User: The target is a KH domain-containing protein from Toxocara canis.

Target sequence: MSCTQVPDAIVGAVLGPKAKTLAEIQHLSGCKVEVHKRGAIAGQGNRLISLTGEADCIRNGRLMIEKVINDEQARRNQQAHHTRGSFL

Starting nanobody, numbered sequentially along the chain: QVQLQESGGGLVQPGGSLRLSCSASGSISSFLAMGWYRQALGKQRELVANIFSNGNTRYIDSVKGRFTISRDNAKNMVYLQMNSLKPEDTAVYFCNAYRRVSSPSFSFGDYWGQGTQVTVSS

Here is the predicted structure of the unmutated complex.
């Protein structure tokens, strides 16, 4: 089993509409992925995600989750900051 | 949207080899994972192998050591080299690609080819 933390504001991308993205991550990686309730890290603004399975499956699941998060972060940055020069 | 087209299937004797190719009509460099699935008559479609954007590969146990997946981003191709083929490898083989999820309000992009038949029979 392996755990990671994801900013609460972004975790919706890992779930996807009606949790379909999460289901696809599990099917392709071969590992179980659980997004824990917000209370696990109260006041921190992060969500805990656990991955359960064989080591190769967990590695691929982590890759998929990281890709989803990075893509969503880049989309938000492009949407808000590229053309306006806003300070982050 | 990306379209996938498989080729390289056919009839081969046990112990033989085939190389399947999957051609994409667009860039595959941003795909998270690509892979091969197979469906034998009367059975559910099963993963055979996949390759992730960082180069990690995964194989089901029954093909380990016999099959090799690879990809060529410059040519937008994914390959499955199948050696030491057995009758139980007989199936329709499908290329699959998983692009990514871009937002909670969209549909995700996974893509499938139409399949190519591989028949291993003496």
């Amino acid at each position: 089993m392996s755990c990671t933390q994801v900013p609460d504001a972004i975790v919706g991308a890992v779930l996807g509409p009606k949790a379909k993205t999460l289901a696809e991550i599990q099917h392709l990686s071969g590992c179980k992925v659980e997004v824990h309730k917000r209370g696990a890290i109260a006041g921190q603004g992060n969500r805990l995600i656990s991955l359960t399975g064989e080591a190769d499956c967990i590695r691929n699941g982590r890759l998929m989750i990281e890709k989803v998060i990075n893509d969503e972060q880049a989309r938000r940055n492009q949407q808000a900051h590229h053309t306006r020069g806003s300070f982050l | 949207q990306v379209q996938l087209q498989e080729s390289g299937g056919g009839l081969v004797q046990p112990g033989g080899s085939l190389r399947l190719s999957c051609s994409a009509s667009g860039s595959i460099s941003s795909f998270l994972a690509m892979g091969w699935y197979r469906q034998a008559l009367g059975k559910q479609r099963e993963l055979v192998a996949n390759i992730f954007s960082n180069g990690n590969t995964r194989y089901i146990d029954s093909v380990k050591g016999r099959f090799t997946i690879s990809r060529d981003n410059a040519k937008n191709m994914v390959y499955l080299q199948m050696n030491s083929l057995k009758p139980e490898d007989t199936a329709v083989y499908f290329c699959n690609a998983y692009r990514r999820v871009s937002s909670p309000s969209f549909s995700f992009g996974d893509y499938w080819g139409q399949g190519t038949q591989v028949t291993v029979s003496s």

All structures here, and every gain, loss or unchanged result, are computed rather than measured.

What does Y98W do in the binder's CDR3?

Expert: It is predicted to be helpful. Like the tyrosine, W98 rests against the target's E24 and L28, while binder R100 loses its salt bridge to target D71. The larger ring probably covers this part of the helix better, enough to outweigh that loss. The Y98W design becomes the incumbent, the best so far and the basis for the next trial.

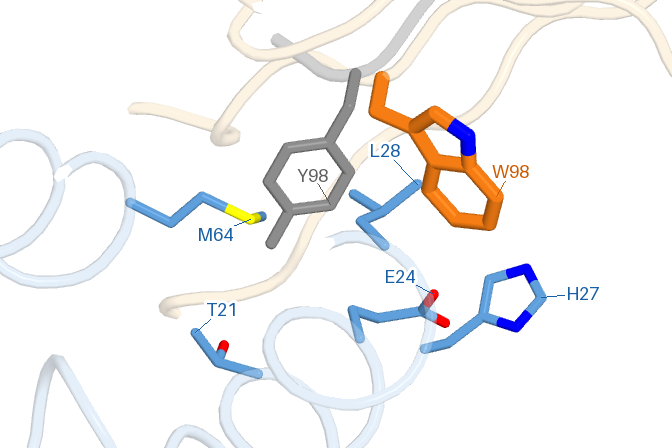
Y98W near target E24, L28 and M64, with the old side chain gray, the new one orange and target residues blue. Throughout, dashed lines are the polar contacts of just the one model drawn; the text follows the consensus of the predictions, so the two can differ.

User: What about N56T/T57V/F106K?

Expert: Predicted binding is weaker, and the variant cannot be placed reliably on the target. In CDR2, N56 hydrogen-bonds to target N60, which T57 only grazes. In CDR3, F106 lies against target A13 and E72, and its backbone bonds to T21. Disturbing either loop could be responsible, so no single mutation takes the blame. The incumbent stays.

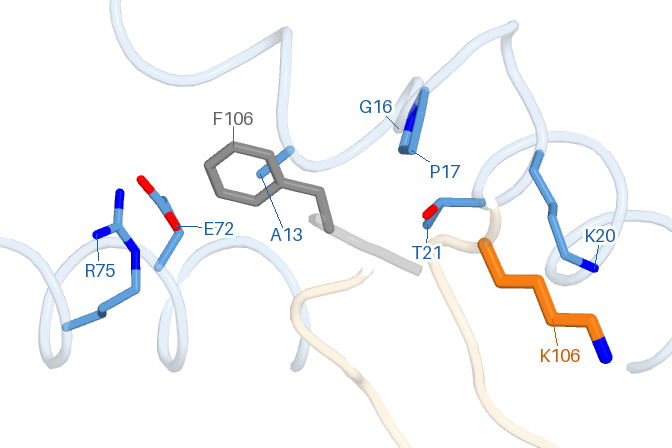
F106K, overlaid on the earlier design's pose, near target A13, T21 and E72.

User: How does A33T fare in CDR1?

Expert: It is predicted to be harmless, with no clear benefit. The alanine has no lasting contact, whereas threonine reaches target L28. Binder W98 gains contact with target M64 as F108 loses it, and binder D110 comes near the like-charged target E24. These shifts may cancel out, and the mutation is not kept.

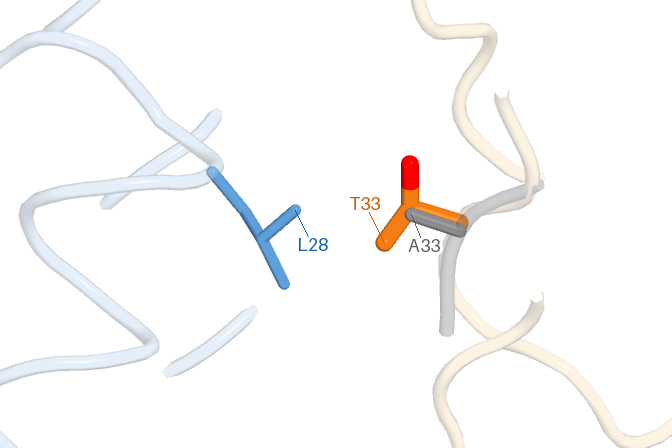
A33T beside target L28.

User: And N56D on its own?

Expert: The predicted effect is strongly negative, leaving no trustworthy model of the complex. The binder's N56 hydrogen-bonds to target N60. Aspartate has nearly the same shape but cannot donate a side-chain hydrogen bond, and it brings a negative charge near the target's D56. Either could explain the result. The incumbent keeps its asparagine.

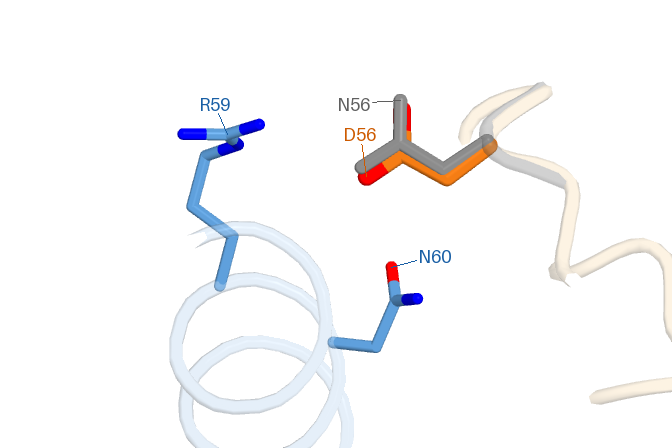
N56D, superimposed on the earlier design's pose, with target R59 and N60.

User: What happens with S107D in CDR3?

Expert: It brings a predicted loss and is dropped. S107 only brushes target T21, and with aspartate the binder's placement becomes uncertain. A charge may be awkward to accommodate here, but such a faint original contact explains little.

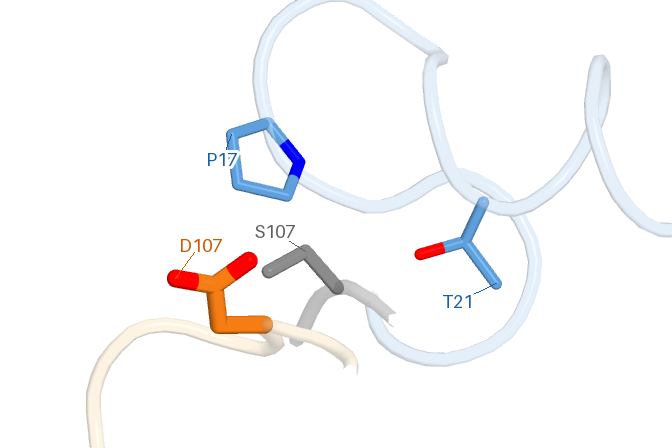
S107D near target P17 and T21.

User: What does L32F do in CDR1?

Expert: Predicted binding is essentially unchanged. In the incumbent, L32 leans on target K67, and phenylalanine extends that contact to L63 and M64. The ring evidently fits this largely nonpolar stretch of helix, but touching more of it brings no advantage. Leucine stays.

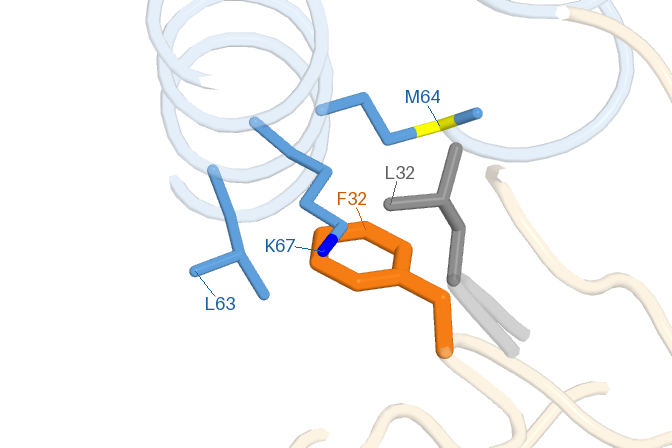
L32F with target L63, M64 and K67.

User: How about L32V/V101G/S103E?

Expert: This is a large predicted gain, and the variant becomes the incumbent. V32 keeps the contact with target K67 and adds M64. CDR3 positions 101 and 103 have no persistent contact before or after.

Elsewhere, binder W98 gains a hydrogen bond to target E24 and nestles against I25 and M64. Binder Y37 lets go of target H27, and F106 loses its backbone bond to target T21. The binder seems to settle differently around its tryptophan, though this trial cannot apportion credit among the mutations.

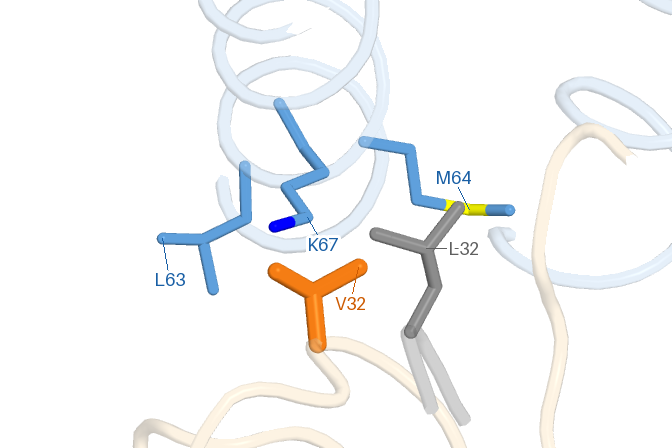
L32V beside target L63, M64 and K67.

User: What if V32L restores the leucine?

Expert: That is predicted to be very harmful. Valine sits against target M64 and K67, while the leucine version has no dependable binding arrangement. Valine therefore matters alongside G101 and E103, and it stays. Since leucine and phenylalanine both fit the earlier design, size alone is not the explanation; the altered CDR3 may favor a fit that needs the shorter side chain.

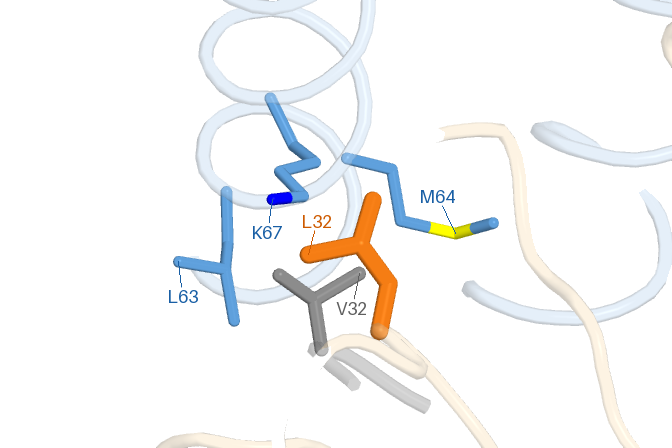
V32L beside target L63, M64 and K67.

User: What is the result of S30D/N56Y/R58L?

Expert: Predicted binding is much weaker, with no convincing placement, so the incumbent stands. S30 in CDR1 only skims target K67, but N56 hydrogen-bonds to target N60, and R58 lies against target S29 while bonding to the backbone of L28 and S29. Leucine's side chain cannot make those bonds, and tyrosine is far bulkier than asparagine. Disrupting these CDR2 contacts is a plausible cause, although the mutations are not separated.

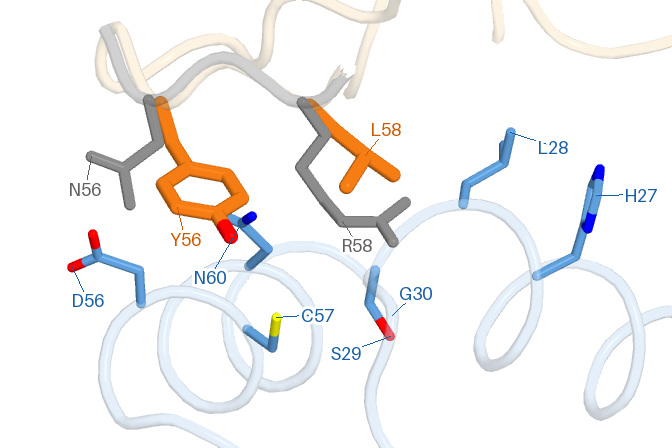
R58L and N56Y, laid over the earlier design's pose, near target L28, S29 and N60.

User: What does A33T do in the current incumbent?

Expert: Here the predicted effect is positive, and the mutation is carried forward. Where alanine has no regular contact, threonine lightly touches target L28 and M64. Neighboring binder V32 gains target L63, while W98 loses target I25. Threonine may fill a small gap at the nonpolar patch. Its earlier neutral result suggests that the benefit depends on the surrounding residues.

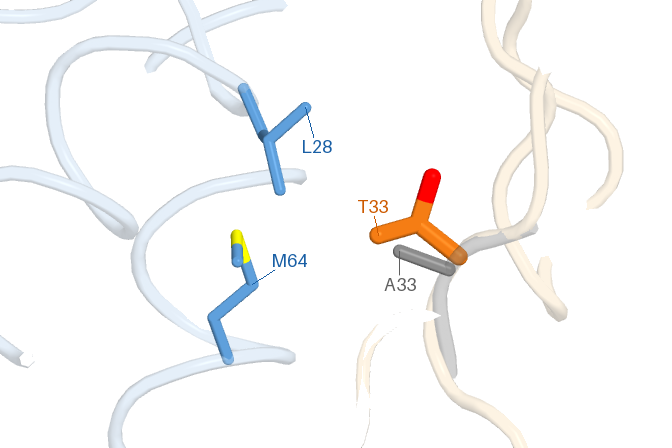
A33T with target L28 and M64.

User: And S105P in CDR3?

Expert: It gives a predicted gain and joins the incumbent. Neither serine nor proline stays in contact with the target, but binder W98 recovers its contact with target I25. Proline restricts backbone motion, so it may help indirectly by holding the loop in a suitable shape.

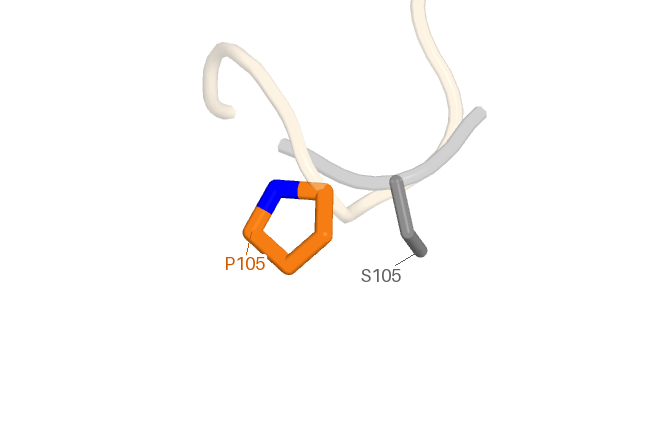
S105P, with the old binder overlaid on the new pose and no target residue close enough to draw.

User: How does W98N turn out?

Expert: The predicted loss is large, so tryptophan stays. W98 hydrogen-bonds to target E24 and covers I25, L28, M64 and V68, of which asparagine retains only L28. Binder V32 also loses target L63 and K67. New contacts from binder Y37 to target H27 and from R100 to target V68 do not compensate. A small amide probably leaves too much of the hydrophobic surface between the helices uncovered.

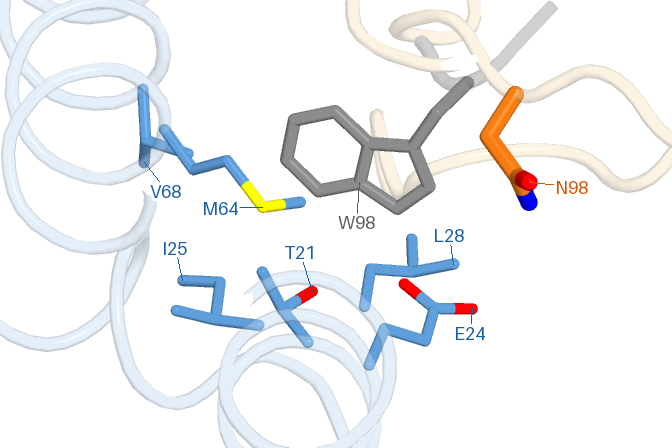
W98N among target E24, I25, L28, M64 and V68.

User: What about N54F in CDR2?

Expert: It is predicted to be strongly harmful and is not kept. Asparagine rests on target L63, and phenylalanine touches N60 as well. Although some contacts appear elsewhere, binder V32 loses target L63, framework L47 loses target L28, and R58 loses its bond to the target's S29 backbone. The bulky ring seems to nudge its neighbors out of position.

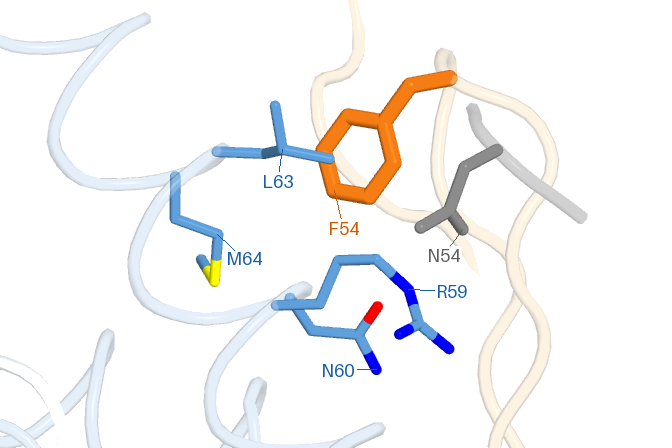
N54F near target N60 and L63.

User: What does N56S do?

Expert: The predicted effect is neutral. Serine preserves the hydrogen bond to target N60. Binder W98 adds contact with target E24, S107 meets target P17, and the F108 backbone bonds to target T21, all without a net benefit. Together with the aspartate result, this suggests that the position suits a small, uncharged hydrogen-bond donor. The incumbent retains N56.

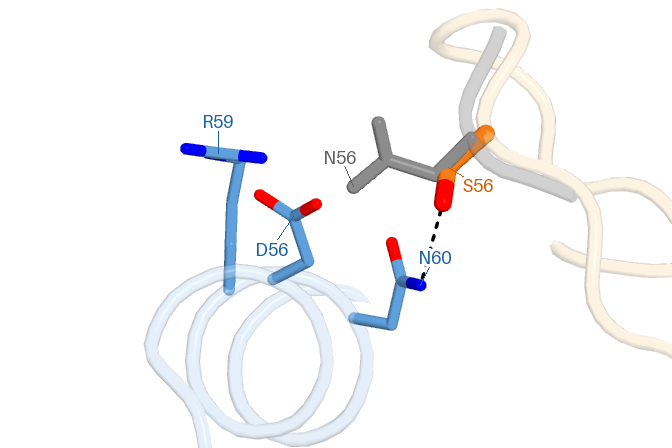
N56S with target D56, R59 and N60.

User: And W98Q?

Expert: Predicted binding is far weaker, and the incumbent is unchanged. Glutamine, like asparagine, holds only target L28, giving up the bond to E24 and the contacts with I25, M64 and V68. Binder L47 also slips off target H27 and L28. Binder R100 forms a salt bridge with target D71, but that does not rescue the design. A longer amide is apparently no substitute for a broad aromatic ring.

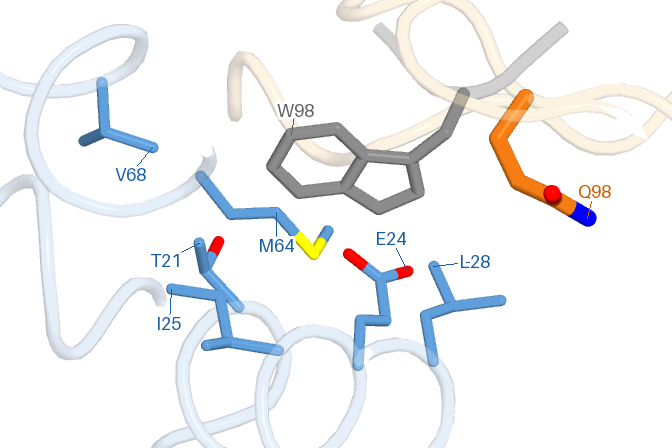
W98Q among target E24, I25, L28, M64 and V68.

User: How does F52W/R58Y/S102F fare?

Expert: The predicted effect is sharply negative, and no reliable complex emerges, so it is discarded. In CDR2, F52 fits against target L28, N60 and M64, and R58 bonds to the backbone of target H27, L28 and S29. S102 in CDR3 has no consistent contact. Tryptophan might crowd the site, and tyrosine is unlikely to reproduce arginine's bonding, but the individual effects are unknown.

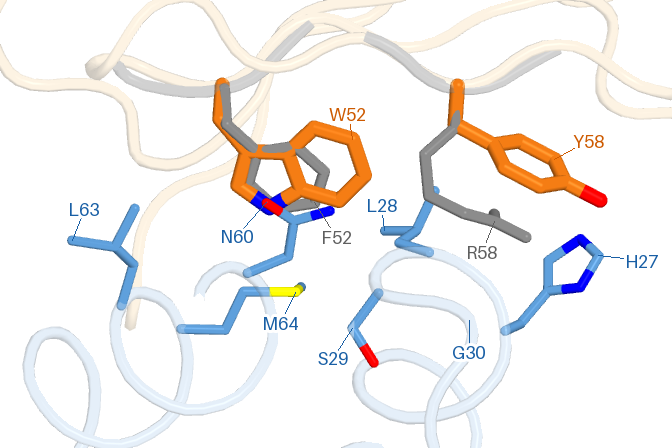
F52W and R58Y, placed on the earlier design's pose, near target H27, L28, S29, N60 and M64.

User: What comes of V32D/N50L/S53W?

Expert: A large predicted loss, with the binder's position left unresolved. V32 touches target L63, M64 and K67. In CDR2, N50 lies against target L28 and bonds to its backbone, while S53 just grazes target L63. The variant puts a charge on a mostly nonpolar patch, removes a hydrogen-bonding side chain and adds considerable bulk. Any of these could contribute, and none is adopted.

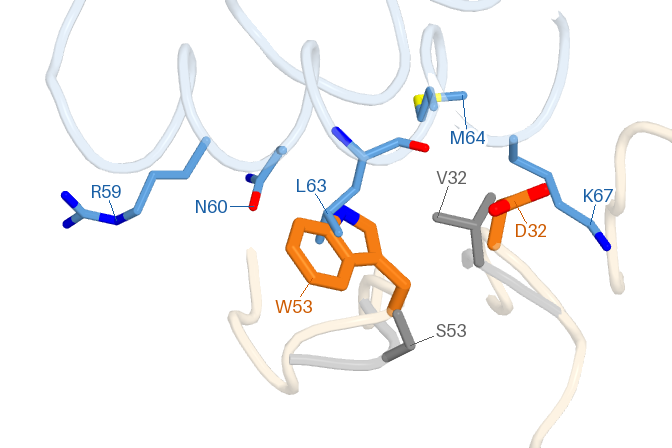
V32D and S53W, overlaid on the earlier design's pose, near target L63, M64 and K67.

User: What does N54D do?

Expert: It is predicted to be harmless but no improvement, so the incumbent stays. Aspartate rests on target L63 just as asparagine does. Given the phenylalanine result, compact size seems to matter more than charge here, unlike at binder position 56.

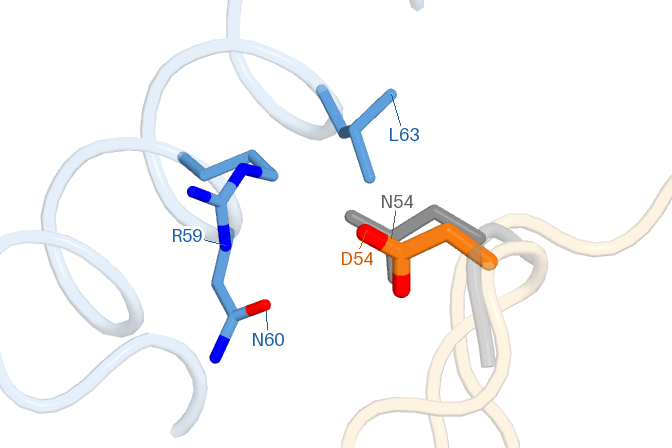
N54D with target R59, N60 and L63.

User: Which design is best overall?

Expert: The one carrying L32V/A33T/Y98W/V101G/S103E/S105P. Its predicted binding is much stronger than the starting nanobody's, and its interface is modelled with confidence.

Final sequence: QVQLQESGGGLVQPGGSLRLSCSASGSISSFVTMGWYRQALGKQRELVANIFSNGNTRYIDSVKGRFTISRDNAKNMVYLQMNSLKPEDTAVYFCNAWRRGSEPPFSFGDYWGQGTQVTVSS

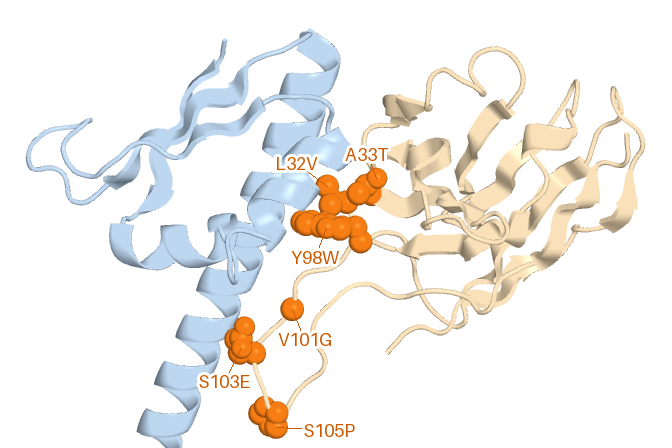
The final complex, with the target pale blue, the binder pale orange and side chains that differ from the start as orange spheres.

User: What does this target want from a binder?

Expert: The predictions favor close coverage of the hydrophobic patch formed by the target's I25, L28, L63, M64 and V68. Binder position 98 does best with tryptophan, which spans much of it and hydrogen-bonds to target E24. Compact V32 and T33 suit the final design, with F52 alongside and L47 against target H27 and L28.

Polar side chains secure the rim. Binder N50 and R58 bond to the target backbone around L28, and R100 forms a salt bridge with target E24. Position 56 favors asparagine or serine for bonding to target N60, while position 54 accepts asparagine or aspartate. Away from the contacts, P105 is predicted to help, perhaps through loop shape; G101 and E103 are never tested individually.

The predictions argue against small amides at binder position 98, aspartate at 56 or 107, phenylalanine at 54, and leucine at 32 once G101 and E103 are present. Replacing N50, F52 or R58 also looks risky, though that evidence comes only from combined mutations.